# A nanobody on pantoate–beta-alanine ligase, change by change

Our target is pantoate–beta-alanine ligase from Bacillaceae, the enzyme that joins pantoate to beta-alanine to make pantothenate, vitamin B5. The chain we work with may be only one domain of it.

Target sequence: MIENLNFPTVLRPIPTVREPEDLAKSSRNVNLSEQERQEAPLIYRALTEAKAMMEQGKRDQQAILAHVQSVIHQSQHAEIDYIELLSYPQLEALPTLKGQVILACAVKFERVRLIDNVLVDL

The binder is a nanobody, a single antibody domain that reaches its target mainly through three loops, CDR1, CDR2 and CDR3. Residues are numbered straight along each chain.

Starting binder: QVQLVESGGGLVQAGGSLRLSCAASGITGIILFMAWYRQDPGKQRALVARINAAGRTHYDDSVKGRFTISRDNAKNTVHLQMNSLKPEDTAVYYCNAVEIGSRDDYWGQGTQVTVSS

Folding the sequences together gives this model.
């Protein structure tokens, strides 16, 4: 039996294209100013650095989320819409980090909102 | 392909109530959250309310205590109960959903809410 008939059995964000300066990306990238386009890769970097922290044993959720915030705030134009750290696939609040988790964020720029997420196996 | 269909908009007098509904179909992944945004002419869409998969909610300050967002995960449906409506609540309201495992989010076509004085 498939675990959940309303959802695919595989929900791992596979690193497909990570080309920070690639102008052929999605239509949402064309709405960024030149400076915002230079800053958009910070979102992916923040998430992957936080993933690496957790993979190396960091379990302090406040510190992990603060790191994500600090990396994104290097952008002059980014406003954080949300950062969420939840169990996967249950999508519940975690009292302690264990098992599989998802870290997701959305960041608002002047004319566009960008979203990204990473899965982490602990 | 995920599609979002809003319903429940309309004309109501100030102090009245409306209930907006948004049904999601074509889902192939897990929906991280669903939200309601509003759009005023010439402006970007602004968040009204958001509910994540764990049931945690967030409201714009202007609607706190008057609006309630709820989610039926089994039906992939989100609702916005709008009470004590004011003329400044007049806008087109859009449903938004974010799917895990991709960088896409989805928007409905919008539903007009008009609050007469």
């Amino acid at each position: 039996m498939i675990e959940n008939l309303n959802f695919p059995t595989v929900l791992r964000p596979i690193p497909t294209v990570r080309e920070p300066e690639d102008l052929a990306k999605s239509s949402r990238n064309v709405n960024l100013s030149e400076q915002e386009r230079q800053e958009a890769p910070l979102i992916y970097r923040a998430l992957t650095e936080a993933k690496a922290m957790m993979e190396q044993g960091k379990r302090d959720q406040q510190a992990i989320l603060a790191h994500v915030q600090s990396v994104i705030h290097q952008s002059q134009h980014a406003e954080i819409d949300y950062i969420e750290l939840l169990s996967y696939p249950q999508l519940e609040a975690l009292p302690t980090l264990k098992g599989q988790v998802i870290l997701a964020c959305a960041v608002k720029f002047e004319r566009v909102r960008l979203i990204d997420n990473v899965l982490v196996d602990l | 392909q995920v599609q979002l269909v809003e319903s429940g908009g309309g004309l109501v007098q100030a102090g009245g109530s409306l209930r907006l509904s948004c049904a999601a179909s074509g889902i192939t992944g897990i929906i991280l959250f669903m939200a309601w945004y509003r759009q005023d002419p010439g402006k970007q869409r602004a968040l009204v309310a958001r509910i994540n998969a764990a049931g945690r909610t967030h409201y714009d300050d202007s609607v706190k205590g008057r609006f309630t967002i709820s989610r039926d995960n089994a039906k992939n449906t989100v609702h916005l109960q709008m009470n004590s409506l004011k003329p400044e609540d007049t806008a087109v309201y859009y449903c938004n959903a974010v799917e895990i495992g991709s960088r896409d989010d989805y928007w409905g076509q919008g539903t007009q809410v008009t609050v007469s004085s």

Nobody has measured any of this at the bench: the structures and the verdicts on binding alike are computed predictions.

Now the site. Target strands supply D81, Y82, E84, I102, R113, I115 and D116. Loops add R18, Y88, L91, E92 and E110, and a helix adds R28. So we have greasy patches with charges of both signs among them.

The starting binder meets this with I30, L32 and F33 from CDR1, R50, N52, A53, A54 and R56 from CDR2, and a CDR3 running from N96 to D105. R50 pairs with target D81, R56 with E84, and D105 with R28 and R113. Each variant below changes the best design so far, which I call the incumbent.

## T28->Y with R103->D

T28, in CDR1, only grazes target F7. R103, in CDR3, forms a salt bridge with target D116, though it also sits near R18, a like charge. The variant changes both.

T28->Y with R103->D is predicted to be unfavorable for binding, and the incumbent stays. The model gives no trustworthy placement for either new side chain. A likely factor is charge, since D103 would put an acid near the acid D116, but the pair can't be separated.

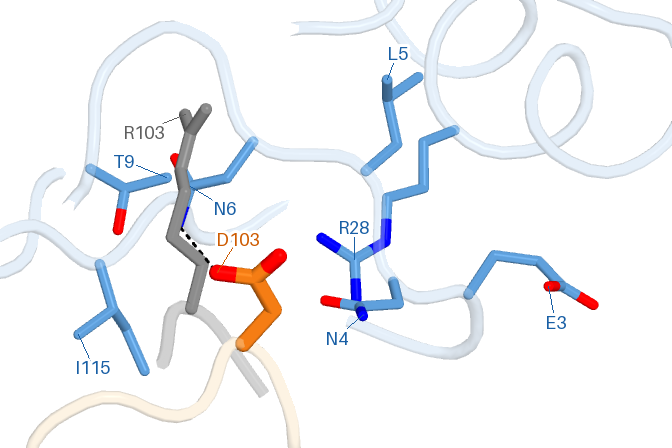
Close-up of R103->D, old side chain gray, new one orange and target residues blue, including R28 and I115. In every panel, a dashed line is a polar contact in that particular model; the text goes by what most predictions agree on, which may be fewer bonds.

## I27->V with A54->P

I27, in CDR1, has no steady contact with the target. A54, in CDR2, rests against target E92.

In comparison to the incumbent, the binder carrying I27->V and A54->P shows no real change in predicted affinity, so the incumbent stays. P54 keeps E92 and adds L86 and L91, while V27 still touches nothing steadily. The contacts don't explain why the extra ones bring no predicted gain.

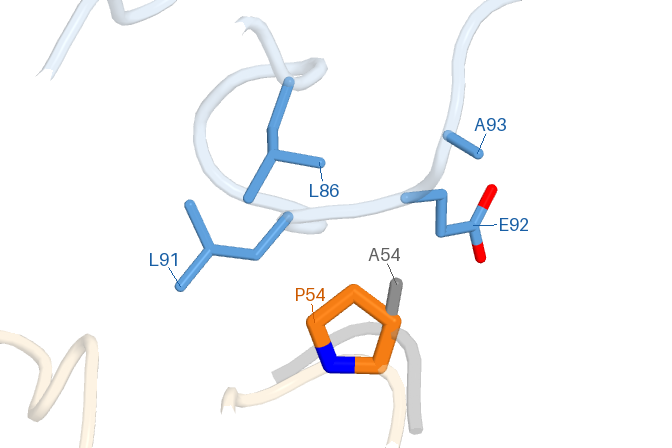
Close-up of A54->P with target residues L86, L91, E92 and A93.

## T28->N with S102->Q

T28 is the residue that grazes F7. S102, in CDR3, has no steady contact with the target.

Predicted affinity for T28->N with S102->Q: no clear departure from the incumbent, which stays. N28 loses even the slight touch on F7, and Q102 just reaches target I115. Little contact is at stake at either position, which probably explains the flat result.

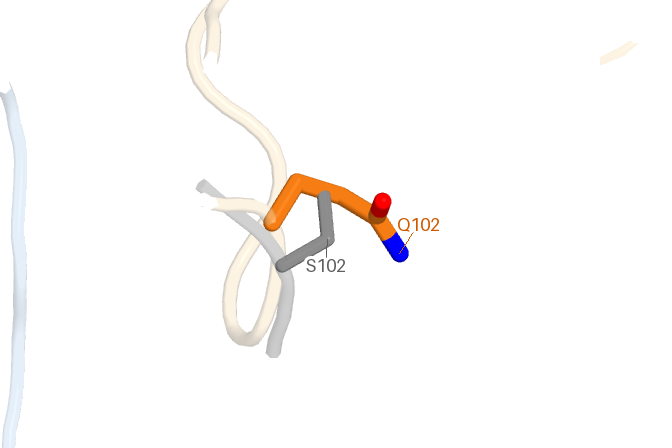
Close-up of S102->Q, with no target residue near enough to be drawn.

## I27->V with I31->F

I27 again has no steady partner. I31, also in CDR1, lightly touches target L91.

I27->V with I31->F is predicted to be about neutral for binding, and the incumbent stays. F31 makes the same light touch on L91, and V27 still finds nothing. A larger side chain seems to count for little here if it gains no new contact.

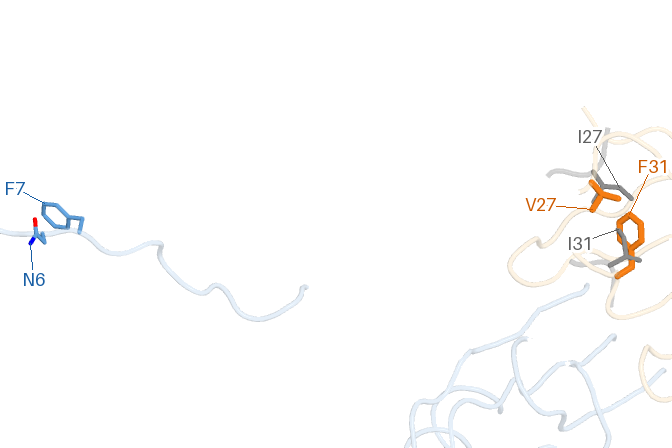
Close-up of I31->F and I27->V with target residues N6 and F7.

## G29->D with D105->V

G29, in CDR1, skims target N6. D105, in CDR3, does far more: it forms salt bridges with target R28 and R113 and lies against I115.

In comparison to the incumbent, the binder carrying G29->D and D105->V shows a predicted loss of affinity, so the incumbent stays. Neither new residue has a reliable placement. Valine carries no charge to pair with the two arginines, which may account for the loss, though D29 could share the blame.

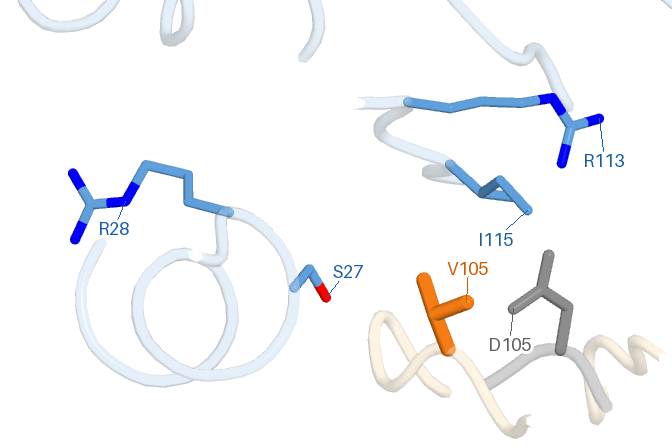
Close-up of D105->V with target residues S27, R28, R113 and I115.

## R103->N with D105->E

Both residues are in CDR3: R103 with its D116 salt bridge and R18 nearby, D105 with its bridges to R28 and R113.

Predicted affinity for R103->N with D105->E: about level with the incumbent, which stays. E105 keeps the bridge to R113 and the contact with I115, but not the bridge to R28. N103 gives up the D116 bridge, and its backbone now hydrogen-bonds to R28. Glutamate keeps the acid charge at 105, which probably helps this variant hold level.

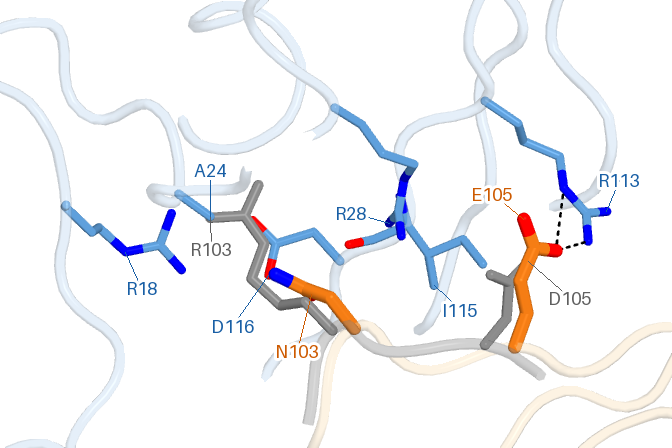
Close-up of R103->N and D105->E with target residues including R18, R28, R113, I115 and D116.

## I27->V with D104->S

I27 has no steady contact. D104, in CDR3, forms a salt bridge with target R28.

I27->V with D104->S is predicted to be roughly neutral for binding, and the incumbent stays. S104 only brushes R28 and I115, the pose shifts, and N96 drops its hydrogen bond to R113. On contacts alone we might expect a penalty, and they don't explain why none is predicted.

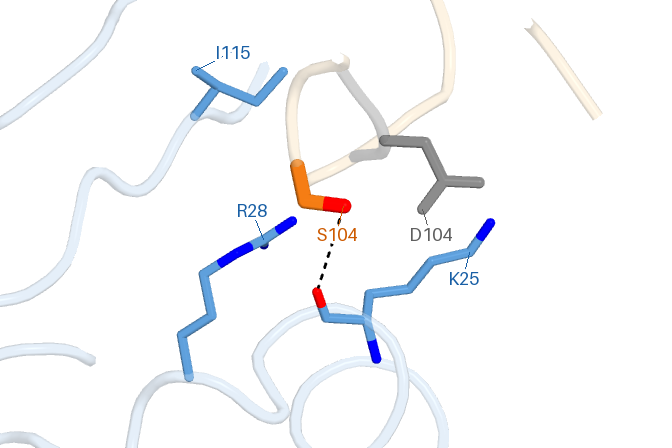
Close-up of D104->S with target residues K25, R28 and I115.

## G29->L with D105->F

We return to G29, which skims N6, and to D105, which bridges R28 and R113.

In comparison to the incumbent, the binder carrying G29->L and D105->F shows a predicted loss of affinity, and the incumbent stays. Again the model can't place either new side chain with confidence. Phenylalanine is big but uncharged, so it can't replace the salt bridges. That is a plausible reason, with L29 as a possible contributor.

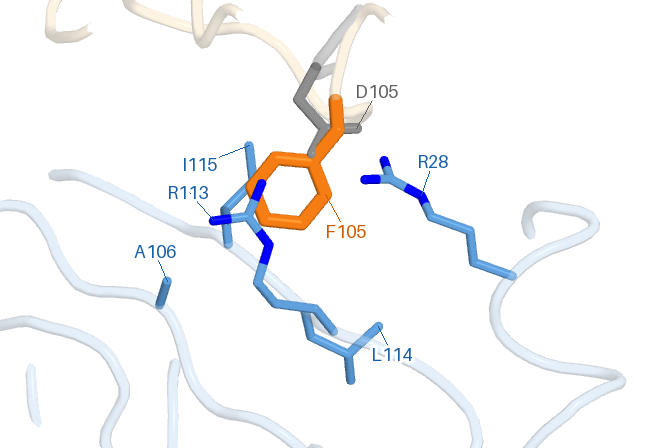
Close-up of D105->F, the variant laid onto the earlier design's pose, with target residues including R28, R113 and I115.

## N52->F

This is a single change. N52, in CDR2, hydrogen-bonds to target E84.

Predicted affinity for N52->F: an improvement over the incumbent, so this variant becomes the new incumbent. F52 gives up the hydrogen bond and lies against E84 instead. Elsewhere, I31 now rests on F7 and Q44 on E110, while R50 comes near R113, a like charge. The larger nonpolar ring probably helps by adding contact surface.

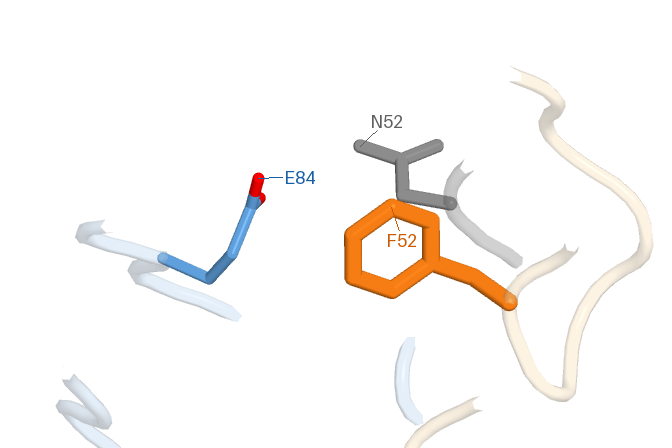
Close-up of N52->F with target residue E84.

## L32->K

L32, in CDR1, sits against target Y82 and L91.

L32->K is predicted to be unfavorable for binding, and the incumbent stays. K32 keeps only a faint touch on L91, and the binder settles into a different pose. A charged lysine is a poor match for a spot where a greasy side chain had met Y82 and L91, which likely explains the drop.

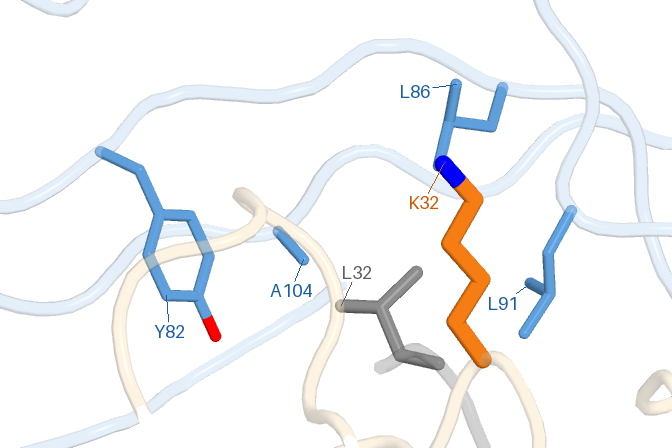
Close-up of L32->K with target residues Y82, L86, L91 and A104.

## V98->I with D105->S

V98, in CDR3, rests on target I115. D105 now bridges R113 and lies against R28 and I115.

In comparison to the incumbent, the binder carrying V98->I and D105->S shows a predicted loss of affinity, so the incumbent stays. I98 keeps its place on I115. S105 swaps the salt bridge for a hydrogen bond to R113, and I31 lets go of F7. The missing acid charge is a reasonable suspect, though V98->I came along with it.

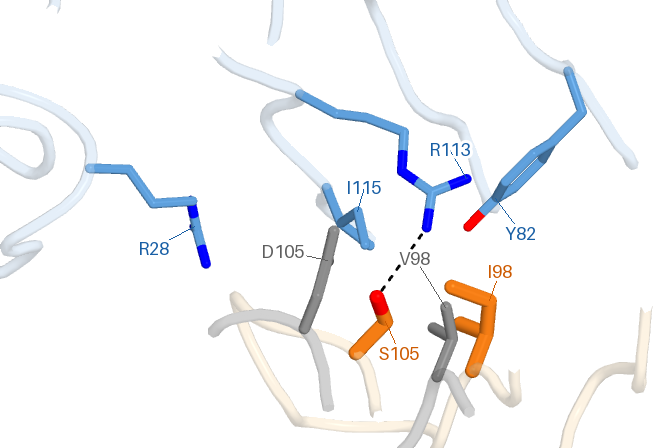
Close-up of D105->S and V98->I with target residues R28, Y82, R113 and I115.

## I30->R with F33->V

Both are in CDR1. I30 rests on target Y88 and L91, and F33 on Y82.

Predicted affinity for I30->R with F33->V: a large improvement over the incumbent, so this pair is carried forward. The R30 side chain hydrogen-bonds to the backbone of P89 and Q90 and lies along Q90, while V33 stays on Y82.

The pose shifts too. R50 gains a hydrogen bond to the backbone of D81, F52 reaches Y82, and I100 reaches Y88. In exchange, I31 leaves F7, and Y37 and Q44 lose hydrogen bonds to D81 and to the backbone of F109. Arginine's polar, charged group can bond to exposed backbone where isoleucine can't, a likely contributor, but the two changes aren't separated.

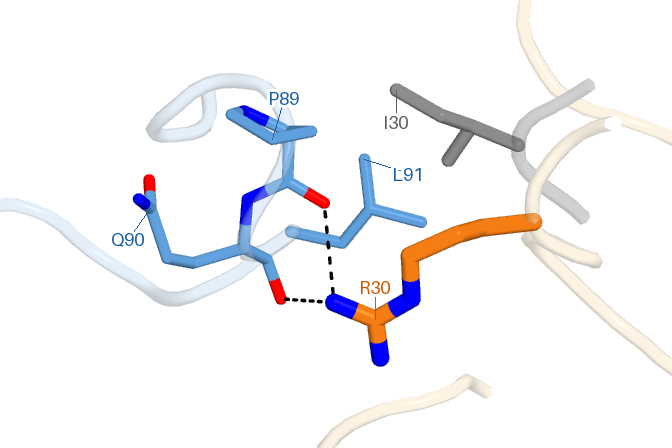
Close-up of I30->R, the old binder laid onto the new pose, with target residues P89, Q90 and L91.

## S102->I

In the new incumbent, the backbone of S102 hydrogen-bonds to target N117.

S102->I is predicted to be about neutral for binding, and the incumbent stays. I102 keeps that hydrogen bond, although I100 loses its contact with Y88. Because the bond comes from the backbone, swapping the side chain needn't disturb it, which fits the flat result.

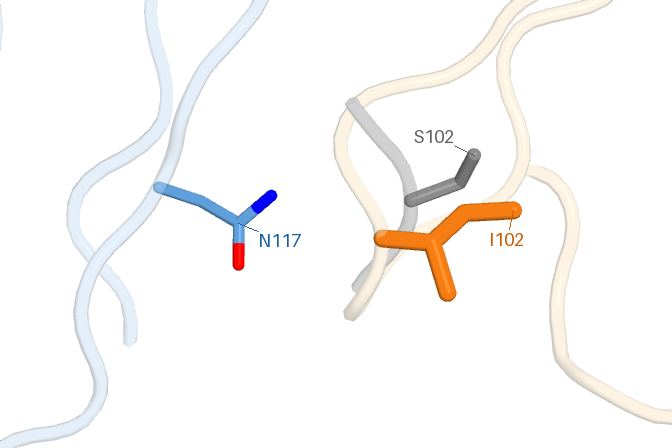
Close-up of S102->I, the old binder laid onto the new pose, with target residue N117.

## F52->Y

F52 now lies against both Y82 and E84 of the target. The change adds one hydroxyl to the ring.

In comparison to the incumbent, the binder carrying F52->Y shows a large predicted loss of affinity, so the incumbent stays. Y52 keeps E84 but not Y82. R30 loses its bond to the backbone of Q90, and R50 its bond to the backbone of D81, while Y37 regains one to D81. The added polar group seems unwelcome here, though how it unsettles the neighbors is unclear.

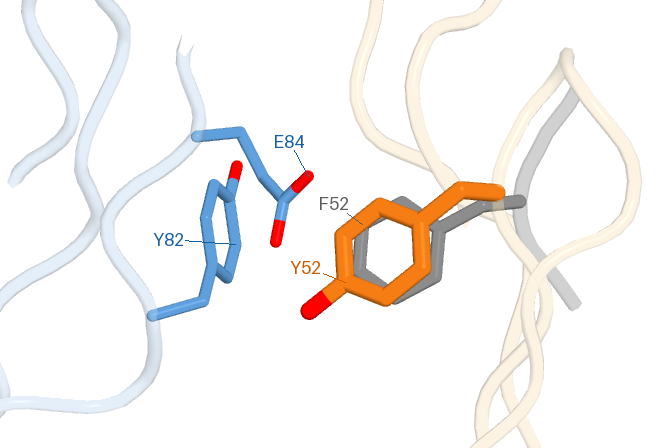
Close-up of F52->Y with target residues Y82 and E84.

## R56->A with I100->F

R56, in CDR2, forms a salt bridge with target E84. I100, in CDR3, rests on Y88, L91 and I102.

Predicted affinity for R56->A with I100->F: a steep decline from the incumbent, which stays. A56 has no steady contact. F100 keeps Y88 and I102, trades L91 for N117, and L32 comes off Y82. Alanine can't pair with E84, a likely part of the loss, but the share due to F100 is unknown.

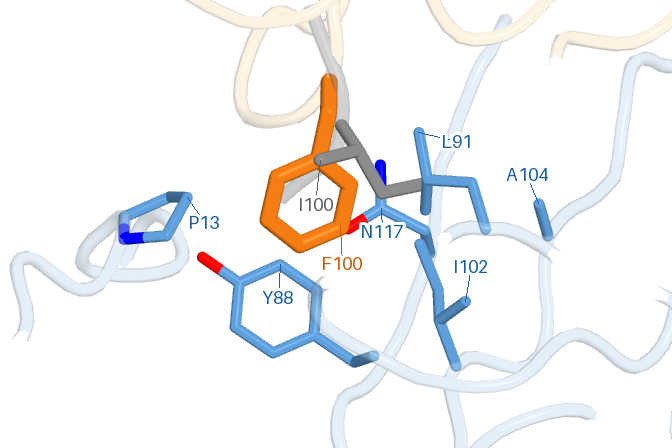
Close-up of I100->F with target residues including Y88, L91, I102 and N117.

## F52->L with R103->T

F52 lies on Y82 and E84. R103 has its salt bridge with D116 and R18 close by.

F52->L with R103->T is predicted to be strongly unfavorable for binding, and the incumbent stays. L52 keeps E84 but loses Y82, and T103 just grazes I115 and D116. L32 moves from Y82 to L91, Y37 gains a hydrogen bond to D81, and R50 is no longer crowded by R113. Losing both an aromatic ring and a positive charge probably hurts, in proportions we can't tell.

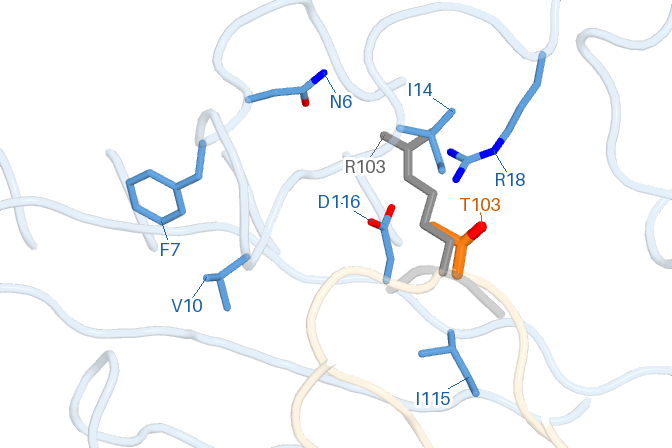
Close-up of R103->T with target residues including R18, I115 and D116.

## A53->W with I100->V

A53, in CDR2, rests on target L91. I100 touches Y88, L91 and I102.

In comparison to the incumbent, the binder carrying A53->W and I100->V shows a predicted gain in affinity, and it becomes the new incumbent. W53 stays on L91, now with a much larger side chain. V100 keeps Y88 and L91 but gives up I102. L32 also reaches L91, and R50 is no longer close to R113. Tryptophan's broad nonpolar surface suits a greasy leucine, a plausible source of the gain, though the pair was never split.

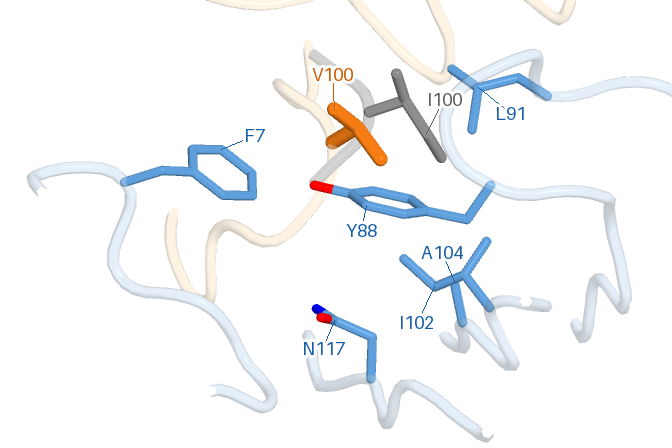
Close-up of I100->V with target residues including Y88, L91, I102 and N117.

## Where the design ends up

The last incumbent is the best design overall. It carries I30->R, F33->V, N52->F, A53->W and I100->V, and its predicted binding is far better than the starting binder's.

Final binder: QVQLVESGGGLVQAGGSLRLSCAASGITGRILVMAWYRQDPGKQRALVARIFWAGRTHYDDSVKGRFTISRDNAKNTVHLQMNSLKPEDTAVYYCNAVEVGSRDDYWGQGTQVTVSS

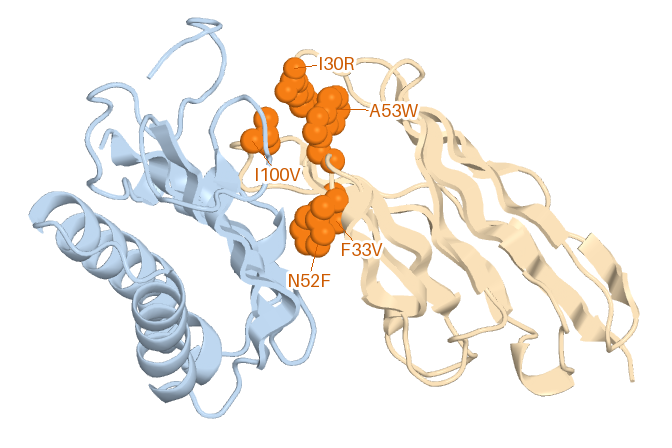
The whole final complex, target pale blue and binder pale orange, with side chains that differ from the start as orange spheres.

## What this target wants from a binder

Around Y82 and L91, the predictions favor nonpolar side chains. Position 32 wants leucine rather than lysine. Position 52 wants phenylalanine: it beat asparagine, and tyrosine in its place cost a great deal. Leucine there also did badly, but alongside R103->T. Tryptophan at 53 and valine at 100 look good together, and phenylalanine at 100 is doubtful because it was tried only with R56->A.

Next, match the charges. Keep an acid at 105 facing target R113: glutamate held level in its pair, while valine, phenylalanine and serine all came in losing pairs. Keep R50 facing D81 and, more tentatively, R56 facing E84. At 103, arginine is the safe choice, asparagine was tolerated alongside D105->E, and aspartate and threonine sat in losing pairs.

For the loop at P89 and Q90, the predictions favor arginine at 30, reaching the backbone, with valine at 33 as its tested partner.

Positions 27, 31, 54 and 102 look forgiving in the changes tried, so they offer freedom but little predicted gain. Above all, avoid putting a charge into the greasy patch, taking the acid away from R113, or adding a polar group to the ring at 52.